Designing a nanobody against an amino acid-binding ACT domain protein

Target, an amino acid-binding ACT domain protein: MFVKQISVFLENKPGKLSQVTDILEKNDIDISAISIADTTEFGILRMIVNKPEEAVAAIKAEKFPVSTTEVLAVEVADKPGGLNLALQTLNEAGVSIEYLYSFIKRNGKRALILFRVEDPEKAVEVLQSAGIKLYTTEEINSL

Starting nanobody, numbered sequentially like the target: DVQLVESGGGLVQPGGSLRLSCAASESIAGIGLLAWYRQGPGEQRELVAVISNDGIPLYADSVKGRFTISRDNAKNMVYLLMSNLRPEDTAVYYCNRIFYPPWGQGTQVTVSS

Predicted structure:
Amino acid sequence: MFVKQISVFLENKPGKLSQVTDILEKNDIDISAISIADTTEFGILRMIVNKPEEAVAAIKAEKFPVSTTEVLAVEVADKPGGLNLALQTLNEAGVSIEYLYSFIKRNGKRALILFRVEDPEKAVEVLQSAGIKLYTTEEINSL
Amino acid sequence: DVQLVESGGGLVQPGGSLRLSCAASESIAGIGLLAWYRQGPGEQRELVAVISNDGIPLYADSVKGRFTISRDNAKNMVYLLMSNLRPEDTAVYYCNRIFYPPWGQGTQVTVSS
């Protein structure tokens, strides 16, 4: 139902992002989705990886603040209006979206969007009731 | 849902020190990242410092070397030790998880000569 996202806080200094991706490479960890949000003082790196527990341990060992967050992996049609059905469904149910980002790979005419929402249990309920497919971590890893 | 209540603000002269406290309504041991934010008059709320559950901190450049974030998981407390305070540190200070409303009332820090 939920997918584990890794959140890493980075100083806004050259090379910090590549240090994290180097850690993942050295540990043979694959990145399925990645997004960075910059604030004035920090970068916030969000990732979906195939080995989240190993990734957290390796990143902590290098003294980066890191934690996990549960997000939804939502399948949408890869065409105009495809994302809008999911957005409308959540909006009509009063579920606030904190952020979203796309999966790196596409699979035909379907796209996978990662959603962070304020009420995840309600979001799952209303999305599934609308016939929208949600992916598990195992299903993501088999893509 | 964990509630976080800030305290310890006050009026202080430039160069002074304050220690802010944040009391959690339930265990914080499982909360991976906790942070202090601040919002000055007419400004947007900004992150000041973050700390992981195993004590790894990161600071905004504007406070680095002057502020120290800490957490006591056994007491369910987060702290911000502020030293060498400047007038530009005047703000309402908030303690929260990352990206999780709602916000508490905060605690006012006023640095004035």
């Amino acid at each position: 139902m939920f997918v584990k996202q890794i959140s890493v806080f980075l100083e806004n200094k050259p090379g910090k992002l590549s240090q994290v991706t180097d850690i993942l490479e050295k540990n043979d960890i694959d990145i399925s989705a990645i997004s960075i949000a910059d604030t004035t003082e920090f970068g916030i790196l969000r990732m979906i990886v195939n080995k989240p527990e190993e990734a957290v341990a390796a990143i902590k060992a290098e003294k980066f603040p890191v934690s996990t967050t549960e997000v939804l992996a939502v399948e949408v049609a890869d065409k105009p209006g495809g994302l809008n059905l999911a957005l409308q469904t959540l909006n009509e149910a009063g579920v606030s979206i904190e952020y979203l980002y796309s999966f790196i790979k596409r699979n035909g005419k379907r796209a996978l969007i990662l959603f962070r929402v304020e009420d995840p249990e309600k979001a799952v309920e209303v999305l599934q009731s609308a016939g929208i497919k949600l992916y598990t971590t195992e299903e993501i890893n088999s893509l | 849902d964990v509630q976080l209540v800030e305290s310890g603000g006050g009026l202080v002269q430039p160069g002074g020190s304050l220690r802010l406290s944040c009391a959690a309504s339930e265990s914080i041991a499982g909360i991976g990242l906790l942070a202090w934010y601040r919002q000055g008059p007419g400004e947007q709320r900004e992150l000041v410092a973050v700390i992981s559950n195993d004590g790894i901190p990161l600071y905004a450049d504007s406070v680095k070397g002057r502020f120290t974030i800490s957490r006591d998981n056994a007491k369910n407390m987060v702290y911000l030790l502020m030293s060498n305070l400047r007038p530009e540190d005047t703000a309402v200070y908030y303690c929260n998880r990352i990206f999780y409303p709602p916000w508490g009332q905060g605690t006012q820090v006023t640095v004035s000569s």

All structures and binding outcomes here are computed, and none is measured.

Trial 1. G32→Y + Y100→N + P101→Y is expected to hurt. In the starting design, binder Y100 in CDR3 rests against target E98, while G32 in CDR1 and P101 only graze the target. The variant cannot be placed reliably, so contacts cannot tell us which replacement is responsible.

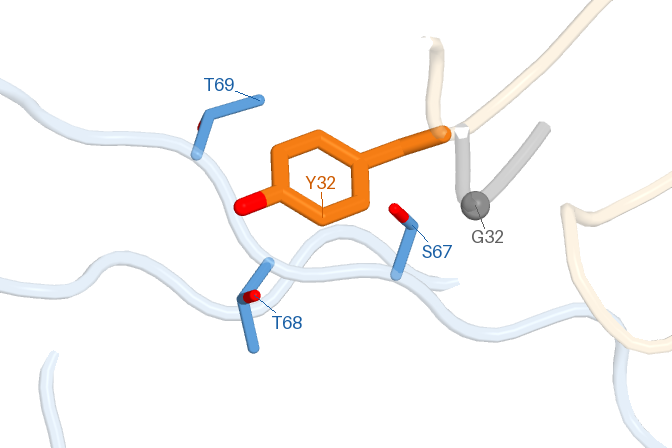
G32→Y near target S67, T68 and T69, with the old side chain gray, the new one orange and target residues blue. Only one of the repeated predictions is pictured each time, with dashes for its possible hydrogen bonds; the text counts only contacts that most of the models share.

Trial 2. For D54→V + Y100→G + P101→K, the predicted effect is strongly negative. The replacements remove the CDR2 aspartate beside target K60 and the ring beside target E98. Swapping in glycine and removing proline could loosen CDR3, but with no dependable pose this remains a guess.

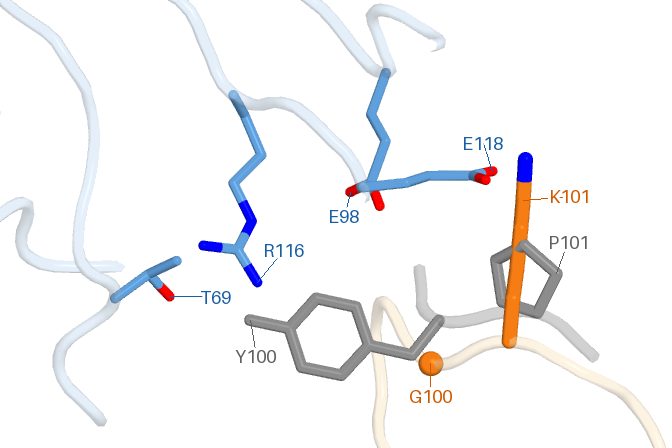
Y100→G + P101→K, overlaid on the earlier design's pose, with target T69, E98, R116 and E118.

Trial 3. Y59→F + F99→D + Y100→Q is predicted to be neutral. Binder F99 lies against target I44 and R46, whereas D99 forms a salt bridge with R46 and hydrogen bonds to target Y99 and R116. Binder Q100 gives up target E98, and position 59 stays peripheral. The polar gains may simply offset the lost packing, and the starting design remains the current lead.

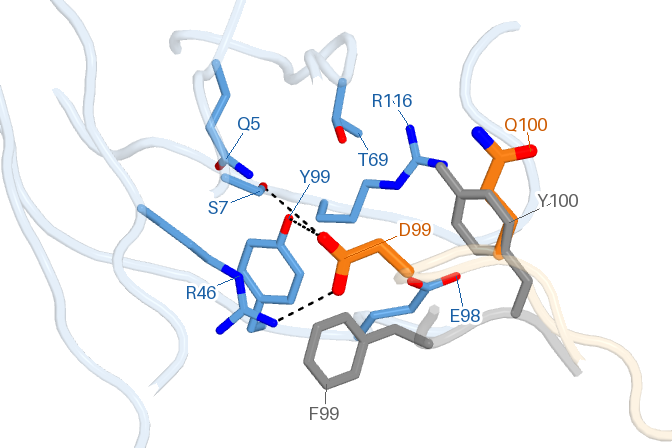
F99→D + Y100→Q among target residues including R46, E98, Y99 and R116.

Trial 4. With G32→N + D54→W + I56→Q, the modelled interface deteriorates. Binder I56 in CDR2 offers a nonpolar surface to target K63 and P65, which glutamine might serve less well. The variant's placement is too uncertain to test that idea.

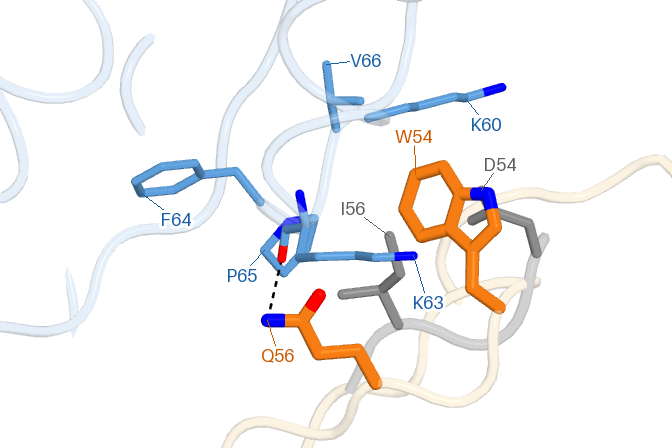
I56→Q + D54→W beside target K60 and K63 through V66.

Trial 5. F99→L scores level with the current lead and is not kept. Leucine holds on to target I44 but loses R46, and in the framework, binder D61 gains a salt bridge with target K13. An aromatic ring appears dispensable at binder position 99.

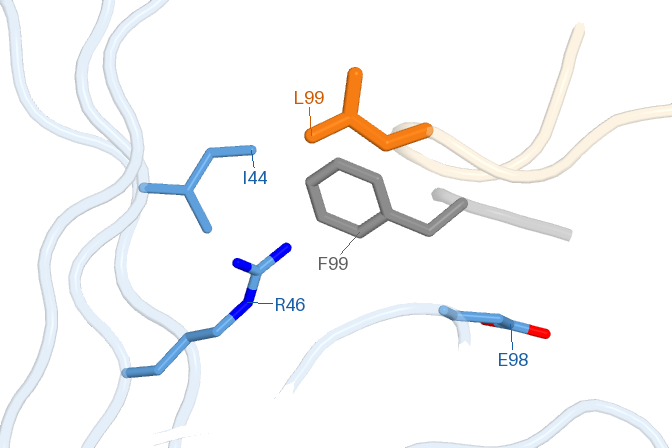
F99→L with target I44, R46 and E98.

Trial 6. L33→F + I98→V + F99→L is predicted to be highly beneficial, and becomes the current lead. Binder F33 in CDR1 keeps leucine's contacts with target F9, P65, V66 and S67 and extends to S7, V8 and I44. Binder V98 adds target F42 and I44 to its contact with F9, and L99 also reaches F42. The likely gain is fuller coverage of a largely hydrophobic strand surface. Since F99→L alone is neutral, the other replacements probably matter, though their shares cannot be separated.

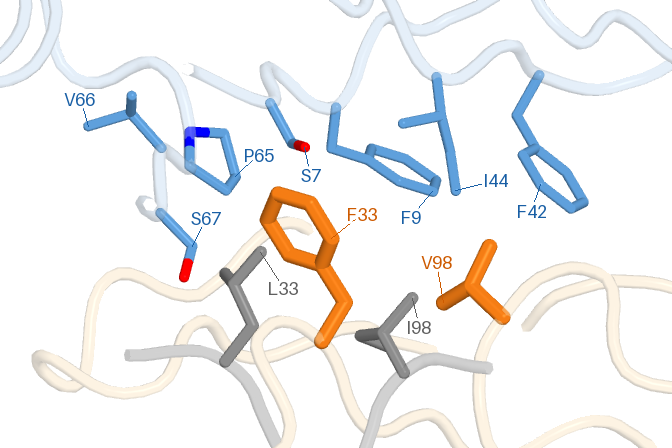
L33→F + I98→V against target residues including S7, F9, F42 and I44.

Trial 7. F33→S + S52→D + L99→S scores below the current lead. Binder S33 retains only target F9, and S99 exchanges packing against target F42 and I44 for a hydrogen bond to R46. Binder D52 gains a salt bridge with target K60 and a hydrogen bond to the V66 backbone. These polar bonds apparently cannot repay the lost hydrophobic coverage.

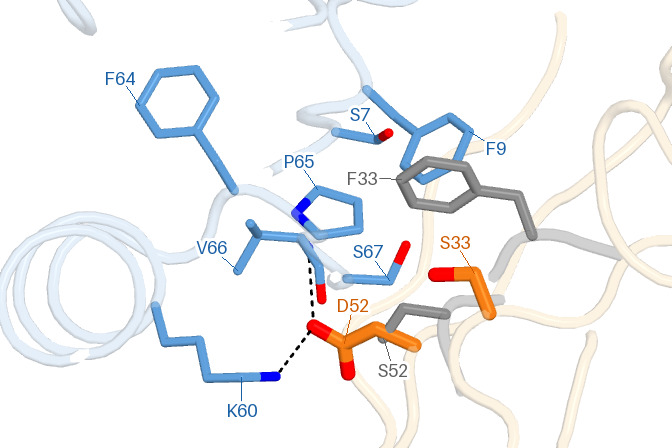
F33→S + S52→D with target residues including F9, K60, P65 and V66.

Trial 8. Y100→F is predicted to make no real difference, so tyrosine stays. In the current lead it has no persistent contact with the target, and phenylalanine only brushes target E98. The hydroxyl therefore seems to contribute little.

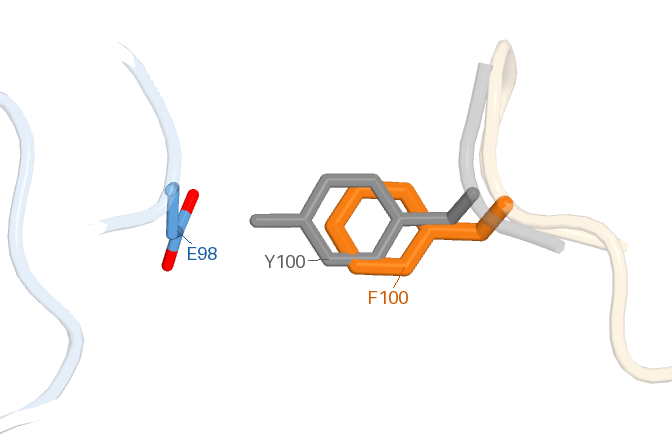
Y100→F near target E98.

Trial 9. The predicted effect of L58→H + V98→Y is negative. Histidine in CDR2 meets the same target residues as leucine, F9 and E11, while binder Y98 keeps target F9 and I44 but loses F42. Tyrosine may fit this patch less well than compact valine, although histidine could share the blame.

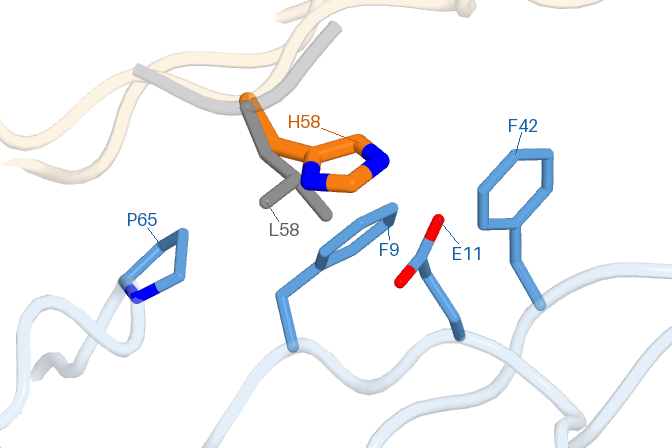
L58→H beside target F9, E11, F42 and P65.

Trial 10. G32→Q + F33→D + S52→Y is expected to hurt badly. No trustworthy pose emerges. One plausible cause is the carboxylate replacing binder F33, since burying a charge against target F9 and I44 would be costly. Tyrosine may also crowd the spot where binder S52 meets target P65.

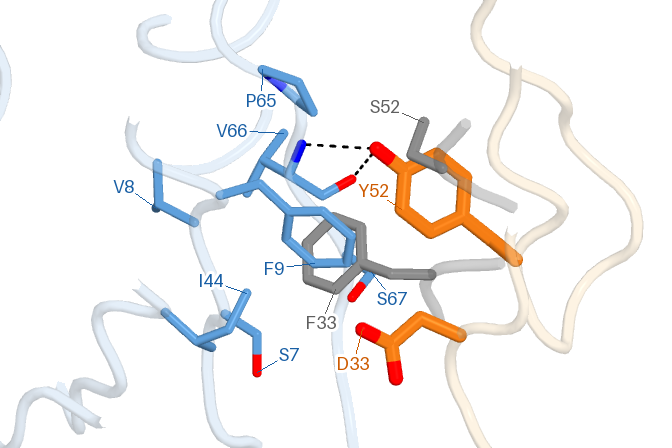
F33→D + S52→Y with target S7 through F9, I44 and P65 through S67.

Trial 11. D54→N leaves the modelled interface about as good as before and is not adopted. Aspartate's salt bridge with target K60 gives way to a hydrogen bond to the target V66 backbone. The even trade suggests that this charge pair is replaceable.

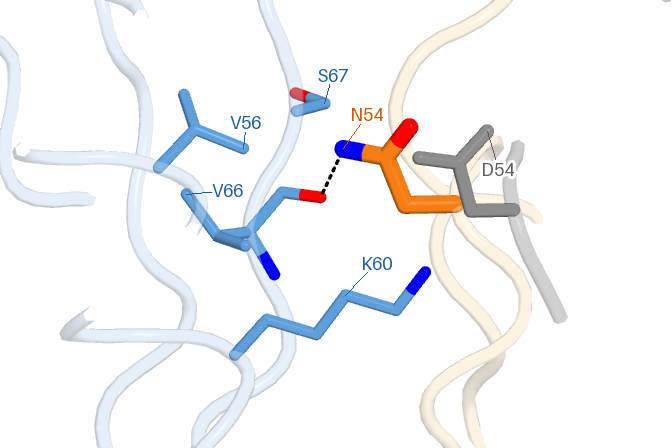
D54→N with target V56, K60, V66 and S67.

Trial 12. G32→D + I56→V is expected to help, and both replacements are carried forward. Where glycine hardly reaches target S67, binder D32 hydrogen bonds to S67 and T69. Binder V56 keeps target K60 and P65 but releases K63. The new bonds are the more obvious explanation, though neither replacement is tested alone.

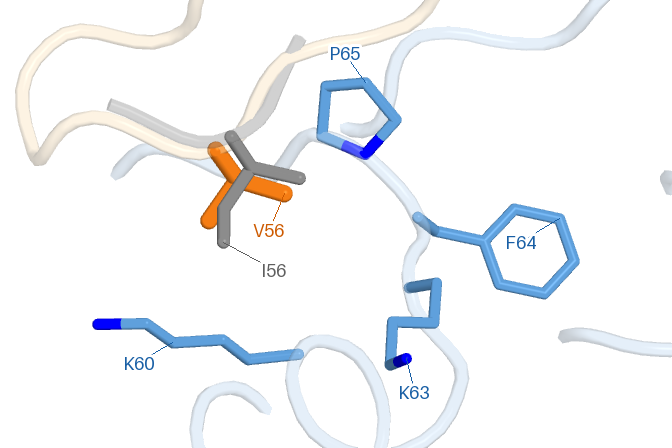
I56→V against target K60, K63, F64 and P65.

Trial 13. S52→L + N53→Y + L99→I scores far below the current lead. Binder S52 hydrogen bonds to the target V66 backbone, which a leucine side chain cannot do, and L99 nestles against target A37, F42 and I44. Added bulk in CDR2 or altered branching in CDR3 could be at fault, but the variant has no reliable pose to decide between them.

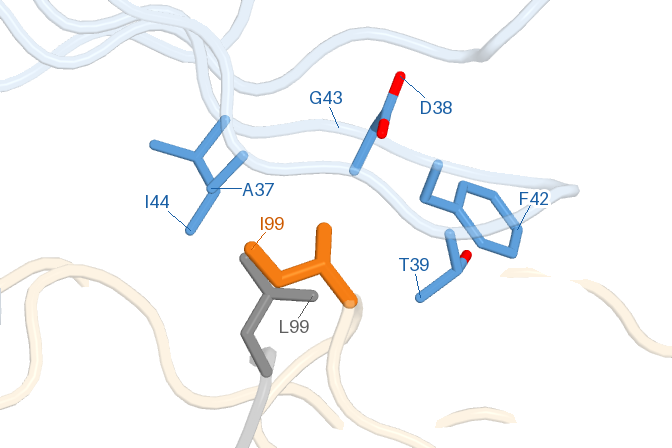
L99→I with target A37 through T39 and F42 through I44.

Trial 14. With D54→M, the modelled interface improves, giving a new current lead. Methionine abandons the salt bridge with target K60 and lies against target V56 and V66. Nearby, binder D32 loses its side-chain hydrogen bonds, while the backbones of binder D32 and N53 now bond to target S67. As asparagine is neutral here, the benefit probably comes from nonpolar contact and this resettling, rather than from removing the charge.

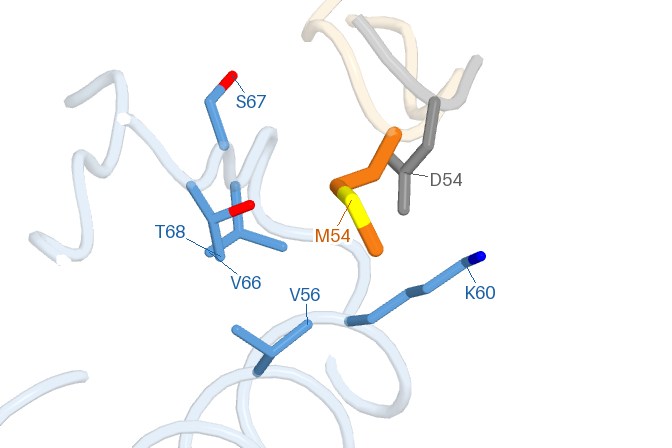
D54→M with target V56, K60 and V66 through T68.

Trial 15. G30→Q + D32→E + L58→K is predicted to be beneficial, and the variant takes over as current lead. Binder E32 keeps the backbone bond to target S67, and its longer side chain reaches a salt bridge with target R46 and hydrogen bonds to target Q5, S7 and Y99. Binder K58 preserves leucine's contacts with target F9, E11 and P65 while pairing with the charge of E11. Binder Q30 trades a bond to target R116 for bonds to T69 and the E70 backbone. Any of these may contribute, and notably the polar bonds arrive without sacrificing the hydrophobic core.

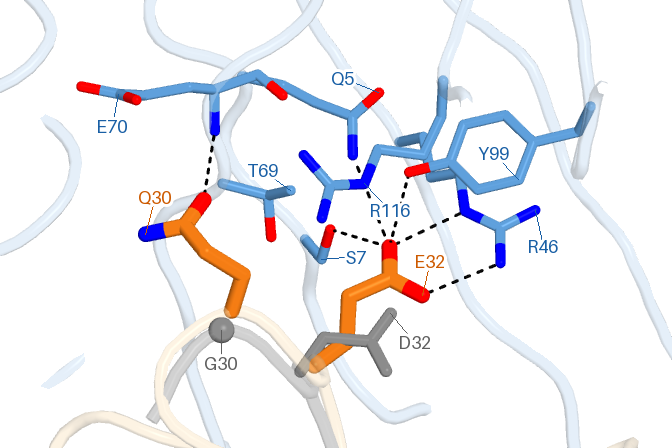
D32→E + G30→Q among target residues including Q5, S7, R46, T69, E70 and Y99.

Trial 16. Under Q30→N + F33→L + N53→K, the modelled interface deteriorates sharply. The replacements shorten the side chain that bonds to target E70, remove the ring over target F9, and displace the asparagine that bonds to target S67 and T68. The resulting pose is uncertain, so the loss cannot be apportioned.

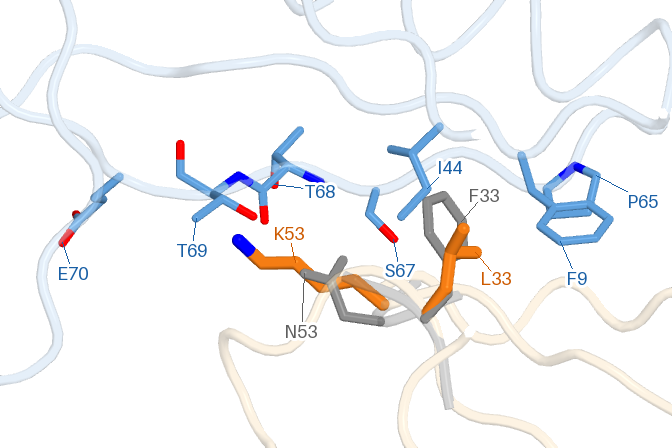
F33→L + N53→K, overlaid on the earlier design's pose, with target residues including F9, I44, S67 and T68.

Trial 17. F33→Q + K58→Y + V98→W is predicted to be deleterious. Binder Q33 hydrogen bonds to target P65 and S67 but loses S7 and V8. Binder Y58 reaches target F42, yet offers E11 a hydrogen bond in place of a salt bridge. Binder W98 adds target G43, while its neighbour L99 loses F42. The new contacts seem not to compensate for those surrendered.

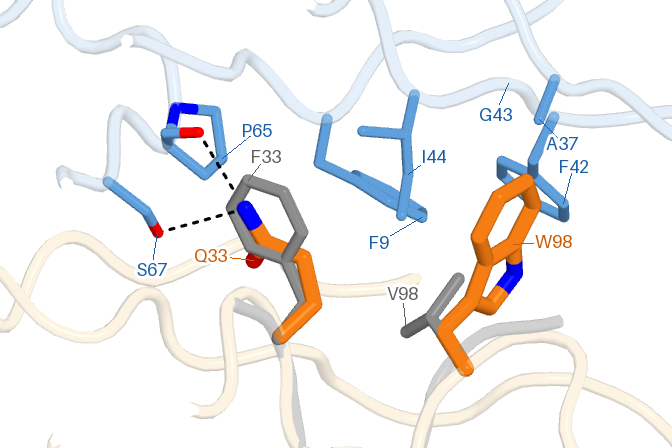
F33→Q + V98→W with target residues including F9, F42, G43, I44, P65 and S67.

Trial 18. E32→D + M54→D + K58→D is expected to hurt. Binder D32 retains only the backbone bond to target S67, apparently too short to reach R46. Binder D54 regains target K60 but loses V56 and V66, reversing the favorable replacement of trial 14. Binder D58 sets a negative charge beside target E11, where repulsion is likely.

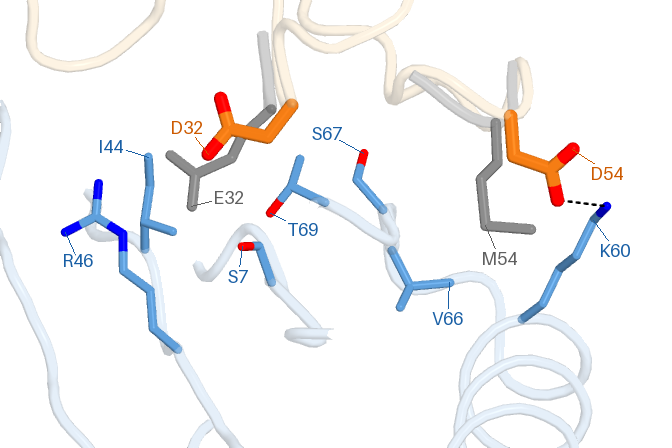
E32→D + M54→D with target residues including S7, R46, K60, V66 and S67.

The best design overall comes from trial 15. It scores far above the start, has a confidently predicted interface, and carries G30→Q + G32→E + L33→F + D54→M + I56→V + L58→K + I98→V + F99→L.

Final sequence: DVQLVESGGGLVQPGGSLRLSCAASESIAQIEFLAWYRQGPGEQRELVAVISNMGVPKYADSVKGRFTISRDNAKNMVYLLMSNLRPEDTAVYYCNRVLYPPWGQGTQVTVSS

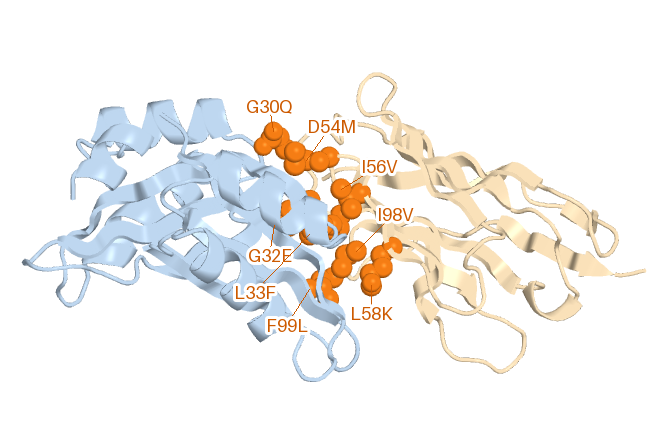
The final complex, with the target pale blue, the binder pale orange and side chains that differ from the start as orange spheres.

The predictions favor a binder that covers the hydrophobic surface around target F9, F42, I44 and P65. Here that means phenylalanine at binder position 33, compact valine at 98 and leucine at 99, supported by binder L47 and V50. Methionine at binder 54 extends the nonpolar contact to target V56 and V66.

Around this core, they favor polar side chains with suitable reach and charge: glutamate at binder 32 for target R46 and its neighbours, and lysine at binder 58 for target E11. Binder Q30, S52 and N53 supply hydrogen bonds along the target strand from V66 to E70.

The predictions discourage polar replacements at binder 33, large aromatics at 98, bulky residues at 52 and 53, and an acid facing target E11, although all of these are tested only in combinations. They also suggest that a salt bridge to target K60 is not worth giving up hydrophobic contact.